# Shaping a nanobody against a Halomonas M23 peptidase domain

The target was a peptidase M23 domain-containing protein from Halomonas, possibly just one domain of it. Its site lay mostly on strands, with a hydrophobic patch bordered by charged residues and loops.

Target sequence: MLIQAREGMPVKAVHAGRVVFADWMRGFGNLLILDHGDQVMTLHAHLQQFHVEVGQAVSGGDTIGTVGTSGGHESSALYFEVRRNGDPIDPQAWIARR

Starting nanobody: QVQLVESGGRLVQTGGSLRLSCAASGDTFRRFLMGWFRQAPGKEREFVAAITWIRGRTYYADSVAGRFTISRDNAKNTVALQMNSLKPEDTAIYYCAALGTDSNGNIRLYWGQGTQVTVSS

Folding the sequences together gives this model.
Amino acid sequence: MLIQAREGMPVKAVHAGRVVFADWMRGFGNLLILDHGDQVMTLHAHLQQFHVEVGQAVSGGDTIGTVGTSGGHESSALYFEVRRNGDPIDPQAWIARR
Amino acid sequence: QVQLVESGGRLVQTGGSLRLSCAASGDTFRRFLMGWFRQAPGKEREFVAAITWIRGRTYYADSVAGRFTISRDNAKNTVALQMNSLKPEDTAIYYCAALGTDSNGNIRLYWGQGTQVTVSS
């Protein structure tokens, strides 16, 4: 899902997890992926900067990066996605279960 | 389906060396990163090392930096972990992991079944 925000706004982890990817990827720009266990991952694309590195553990609410336009995005926004067992799921449903 | 098979785990003495290997079979996905995690009894699974598939950029946990080296062989679709100067605290099940896109374009994180490394004092 695409979340409108100004460039440079902090991106925060919605739940505790571990950074399993933090690099540029075609189609996503700067992409950050957290592994939350239980086969759940969160994806954060088009970032301006990363504030974390692969392997780093994070807590819910930690700043993990900043909103950007990387990867050819014309306006600043956060692409956010939750995946269960590799398949996209409704982010609001997963977040509400907390 | 993609399957990751680790090999090389065994019992070694403190100060010894060991090389783990991970082979992908049924490989139809485009990987971005492969790496190693480990889990000791009663502890959470922890990151050990990772390598990006295209550019070969490496990442290491502080606890293993300077002692472990991750490498890849693109032709064989394998990743290896050279472990030197092994300590008893390195005792764990070592899991290979691969992040990539499957044949449907979905981003997937695959895990192997693990290989036991035991370092005796």

Numbering runs sequentially along each chain rather than following an antibody scheme, and every substitution was in the binder. All structures and outcomes were computed, with each effect judged at a predicted interface rather than measured.

## CDR3 and the target's loops

The first candidate changed R to E at position 108, where the arginine had hydrogen-bonded to the backbone of target N85 and rested against G86. This was predicted to impair binding relative to the starting design. No reliable pose emerged, although a negative charge may have been unwelcome near target D87.

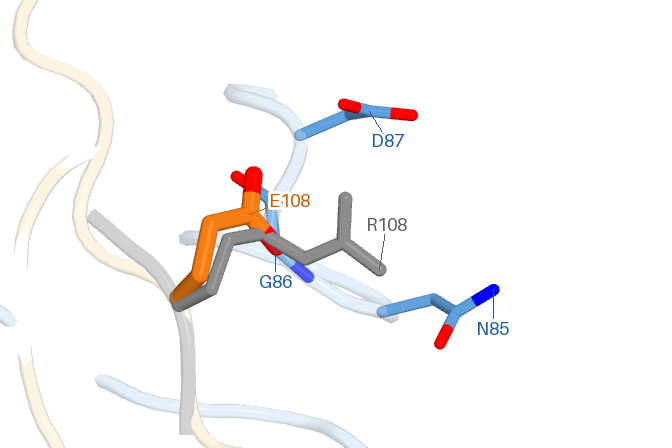
R to E at position 108, overlaid on the earlier pose near target N85, G86 and D87, with the old side chain gray, the new one orange and target residues blue. Throughout, dashed lines are the polar contacts of just the one model drawn; the text follows the consensus of the predictions, so the two can differ.

The next candidate combined T to M at position 101 with R to I at position 108. The threonine had no consistent target contact, while the arginine met target N85 and G86. Predicted binding improved, and this became the best design so far. M101 lay against target F28, and I108 only grazed target M41 and G86. Binder R30 also gained a hydrogen bond to the backbone of target R26. Covering an aromatic ring with methionine plausibly helped, but neither substitution could be credited alone.

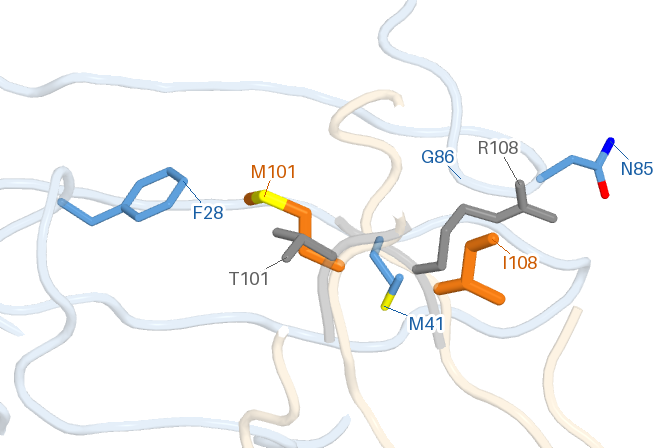
T to M at position 101 and R to I at position 108, with target F28, M41, N85 and G86.

G to E at position 105 then came with L to V at position 109. The glycine's backbone had hydrogen-bonded to target R83, and the leucine had touched target D35 and M41. Together they were predicted to impair binding severely. The model found no dependable pose, and this candidate could not separate the effects of replacing a flexible glycine and shortening the leucine.

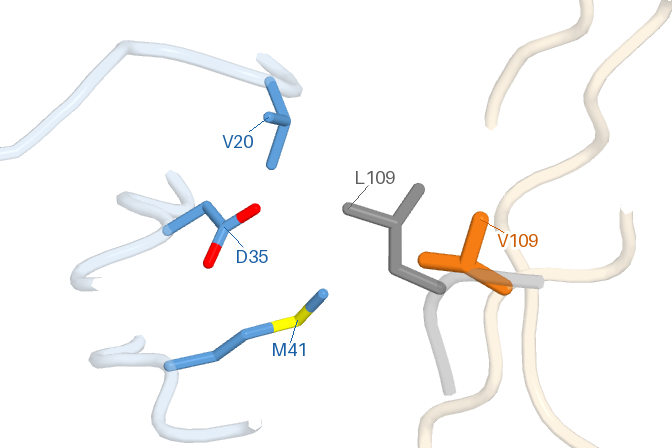
L to V at position 109, with target V20, D35 and M41.

G to V at position 100 altered a residue with no steady contact of its own. The substitution was predicted to improve binding and was carried forward. Valine made no steady contact either, but binder T52 gained a hydrogen bond to target D23, and binder R55 settled against that aspartate. Some packing was lost, including binder L109 against target D35. The benefit was probably indirect, perhaps from restricting the shape of CDR3.

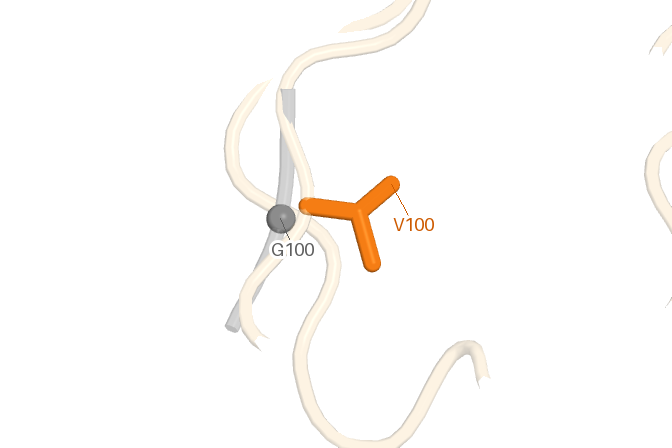
G to V at position 100, with no target residue near enough to draw.

## Around the hydrophobic patch

In the best design so far, binder F32 of CDR1 sat against target F21, M25, L31 and I33. A candidate changed F to Y at position 32, and a large impairment of binding was predicted. Tyrosine kept the other partners but lost target L31, while binder M101 left target F28. Its hydroxyl was probably hard to accommodate among nonpolar side chains.

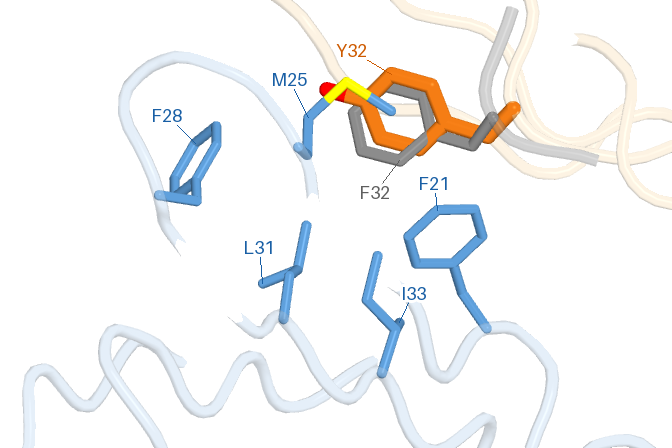
F to Y at position 32, with target F21, M25, F28, L31 and I33.

Another candidate paired F to I at position 32 with L to A at position 33, replacing that same ring and a leucine that touched target F21 and V54. The pair was predicted to impair binding. Binder I32 reached only target F21 and M25, and A33 merely brushed F21. The smaller side chains presumably left the patch less well covered.

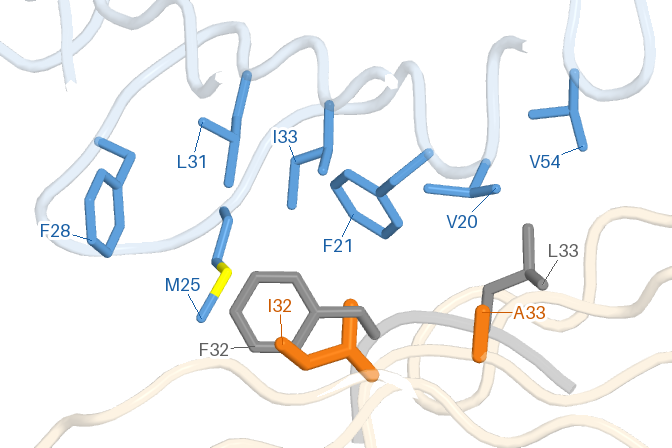
F to I at position 32 and L to A at position 33, with target F21, M25, L31, I33 and V54.

F to I at position 32 was also tried alone, again removing the ring from the patch. Here the predicted impairment was large. Isoleucine again missed target L31 and I33, suggesting insufficient reach, and binder T52 lost its hydrogen bond to target D23. The alanine in the paired candidate had apparently softened the damage, for reasons the contacts did not reveal.

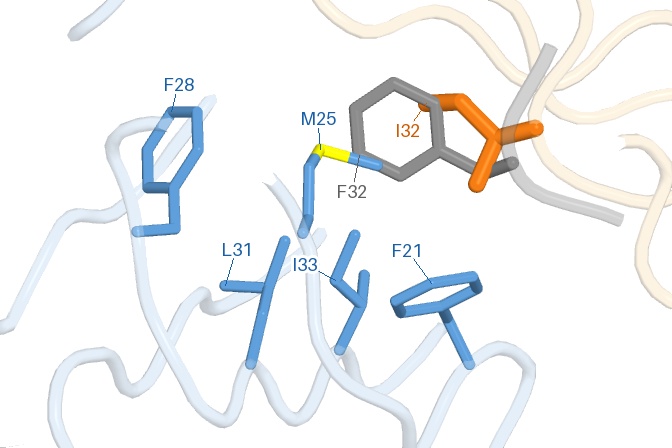
F to I at position 32, with target F21, M25, F28, L31 and I33.

M to L at position 101 replaced the CDR3 residue lying against target F28. Binding was predicted to be greatly impaired. Leucine found no steady partner, and binder T52 came away from target D23. Methionine's longer, unbranched chain probably reached the ring in a way that leucine could not, despite their similar hydrophobicity.

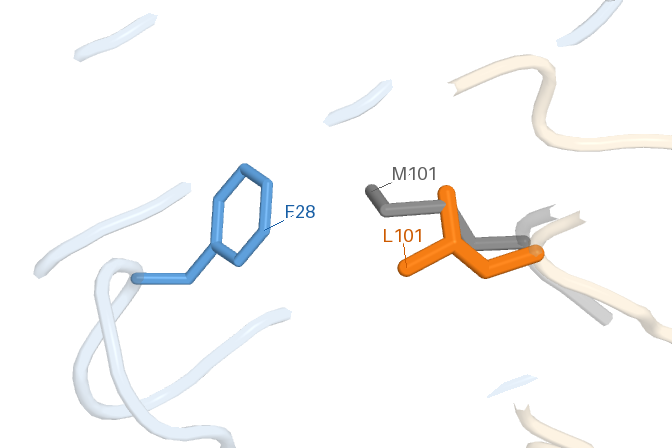
M to L at position 101, with target F28.

R to S at position 30 exchanged an arginine that leaned on target M25 and hydrogen-bonded to the backbone of R26. The prediction was for impaired binding. Serine made no lasting contact, and the hydrogen bond from binder T52 to target D23 disappeared. Arginine likely suited this edge by offering both a long nonpolar stem and a hydrogen-bonding tip.

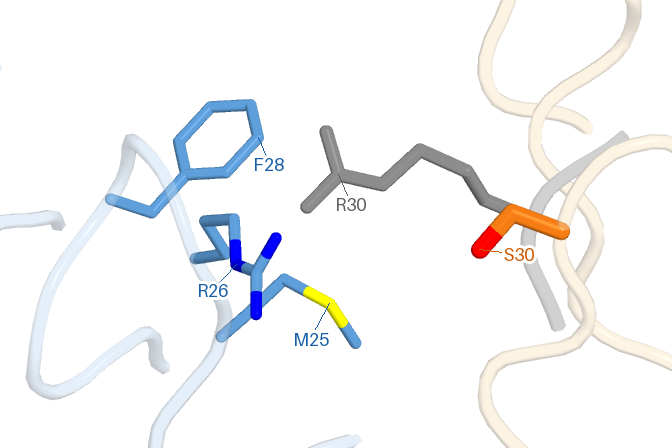
R to S at position 30, with target M25, R26 and F28.

F to L at position 32 returned to the ring that spanned target F21, M25, L31 and I33. This candidate was predicted to impair binding, though less sharply than isoleucine alone. Leucine retained only target F21 and M25, again suggesting that hydrophobicity without reach was insufficient.

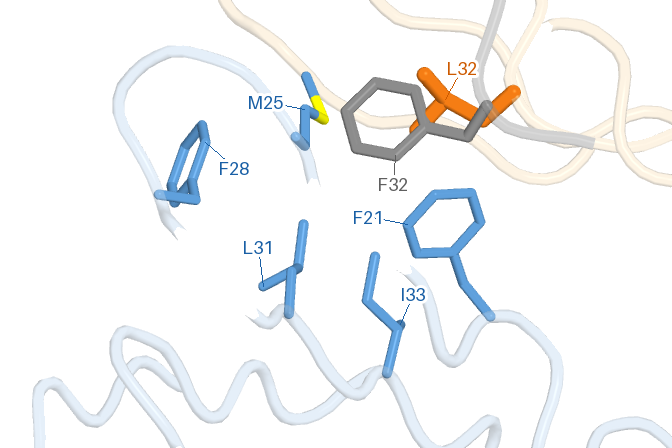
F to L at position 32, with target F21, M25, F28, L31 and I33.

With F to W at position 32, the same phenylalanine gave way to a larger ring system. Predicted binding was essentially unchanged, and phenylalanine stayed. Tryptophan preserved the contacts with target F21, M25, L31 and I33, although binder R30 lost its hold on target M25 and R26. Among the replacements here, only tryptophan both reached L31 and maintained predicted binding, suggesting a need for a large ring without a hydroxyl.

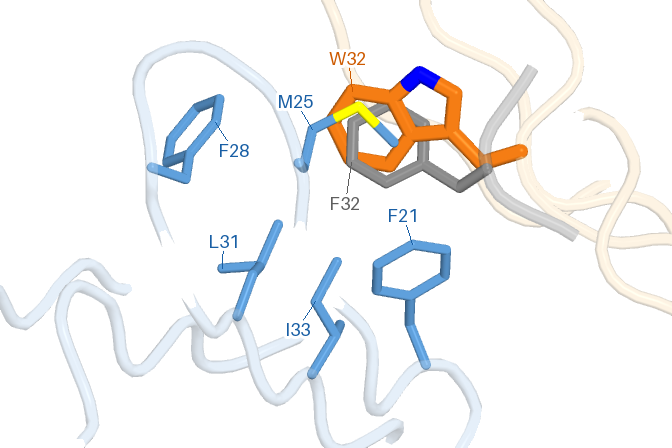
F to W at position 32, with target F21, M25, F28, L31 and I33.

## The flanks of the patch

L to V at position 109 was next tried by itself. By then, the leucine only skimmed target V20, D35 and M41. The substitution was predicted to impair binding heavily, and no trustworthy pose remained. Such light contacts did not explain the loss; valine's branching next to the backbone may have disturbed CDR3. It might also have accounted for the earlier result alongside the substitution at position 105.

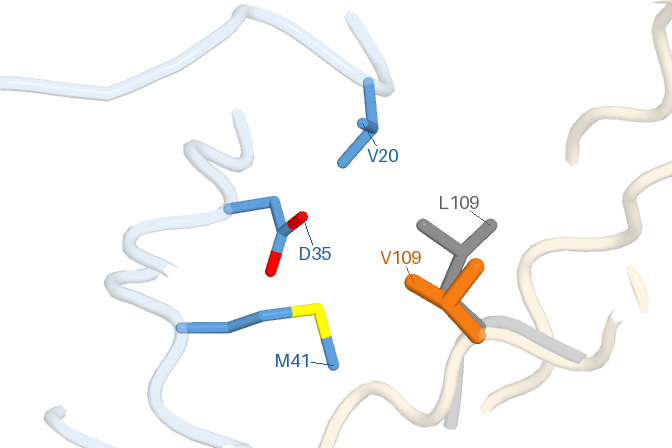
L to V at position 109, overlaid on the earlier pose near target V20, D35 and M41.

L to Y at position 33 replaced the binder leucine touching target F21 and V54. A steep loss of binding was predicted. Tyrosine met target V20 instead, and binder F32 withdrew from target L31 and I33. The extra bulk probably displaced the neighboring ring from the patch.

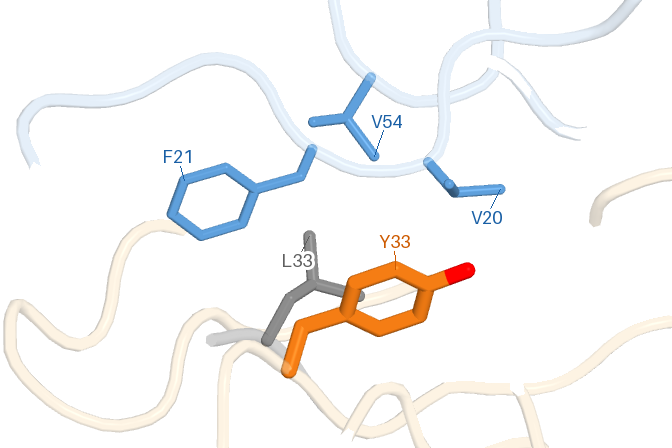
L to Y at position 33, with target V20, F21 and V54.

I to Y at position 107 changed a residue that rested on target R83 and shared a backbone-to-backbone hydrogen bond with target G86. This was predicted to impair binding greatly. Tyrosine kept target R83 and added F28 and L43, but the backbone bond vanished and binder L33 left target F21. Fitting the ring likely pulled the loop out of alignment, at a cost the extra packing could not repay.

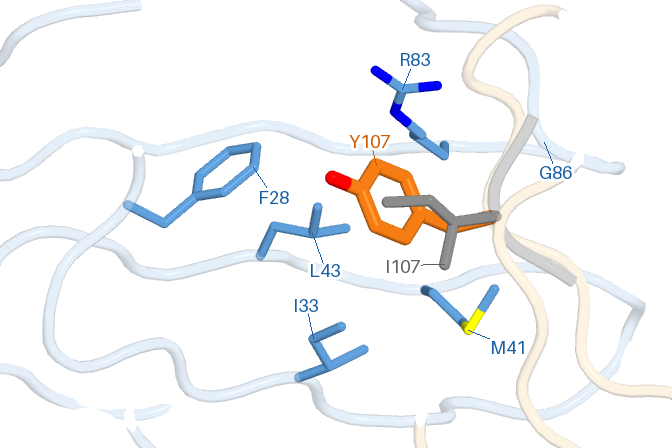
I to Y at position 107, with target F28, L43, R83 and G86.

## Polar positions in CDR2 and CDR3

N to Q at position 106 lengthened a side chain that lay against target G86. The candidate was predicted to improve binding and became the best design so far. Glutamine kept that contact while also touching and hydrogen-bonding to target D87. Its extra methylene probably brought the amide within range of the aspartate.

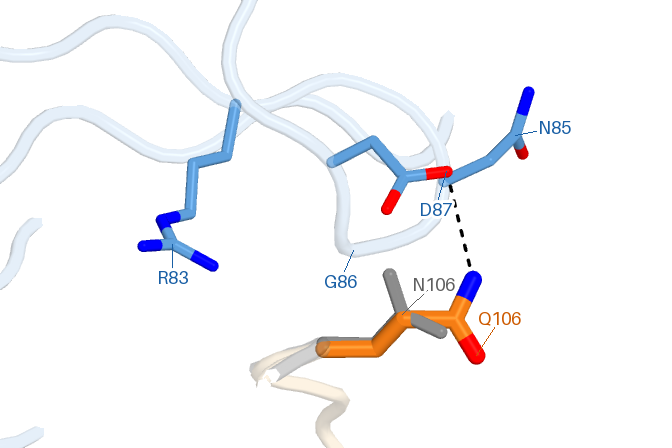
N to Q at position 106, with target R83, N85, G86 and D87.

In CDR2, T to D at position 52 was combined with R to K at position 57. The threonine had touched target F21 and hydrogen-bonded to D23, with which the arginine formed a salt bridge. Impaired binding was predicted. Binder D52 placed a negative charge beside target D23, while K57 made no steady contact. Repulsion and the lost salt bridge were both plausible causes, but were not tested separately.

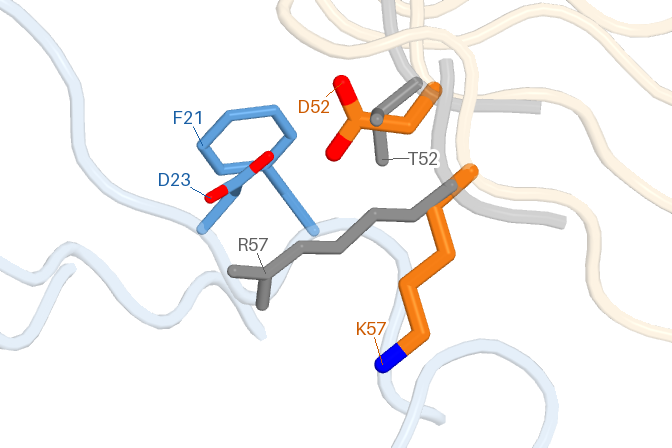
T to D at position 52 and R to K at position 57, with target F21 and D23.

N to G at position 104 removed a side chain with no steady target contact. Predicted binding stayed about the same, so asparagine was retained. Glycine also lacked a partner, and a new hydrogen bond from binder Q106 to the backbone of target N85 brought no clear benefit. This side chain seemed to matter little.

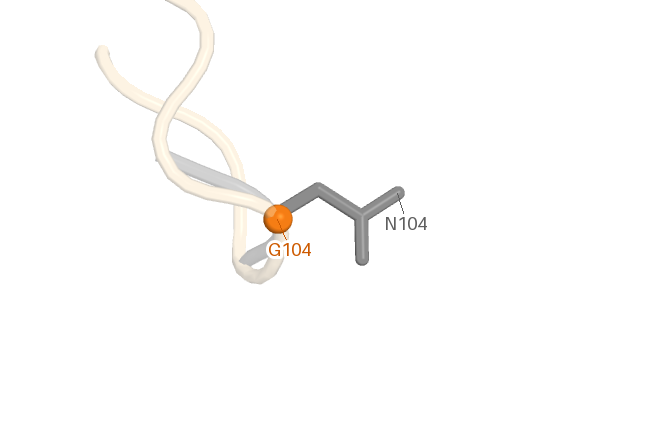
N to G at position 104, with no target residue near enough to draw.

## The whole interface

The best design overall carried G to V at position 100, T to M at position 101, N to Q at position 106 and R to I at position 108. It had a confidently modelled interface and was predicted to improve binding greatly over the start.

Final nanobody: QVQLVESGGRLVQTGGSLRLSCAASGDTFRRFLMGWFRQAPGKEREFVAAITWIRGRTYYADSVAGRFTISRDNAKNTVALQMNSLKPEDTAIYYCAALVMDSNGQIILYWGQGTQVTVSS

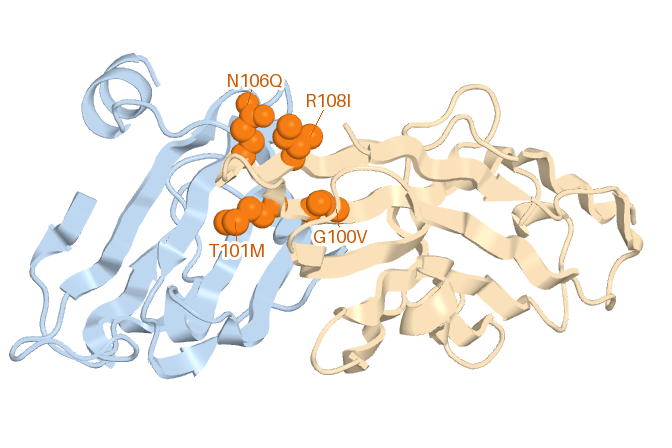
The final complex, with the target pale blue, the binder pale orange and side chains differing from the start as orange spheres.

On the hydrophobic patch, the predictions favored phenylalanine or tryptophan at binder position 32, leucine over tyrosine at 33, and methionine at 101 to reach target F28. Around it, they favored arginine at binder position 30 and glutamine at 106 for hydrogen bonds to the backbone of target R26 and to D87. Target D23 was served by binder T52, R55 and R57, while the backbones of binder G105 and I107 engaged target R83 and G86.

The predictions also favored binder V100 and L109 despite their scant direct contact. They argued against tyrosine at binder positions 32, 33 and 107, shorter side chains at 30, 32, 101 and 109, and, more tentatively, acidic residues near target D23 or D87.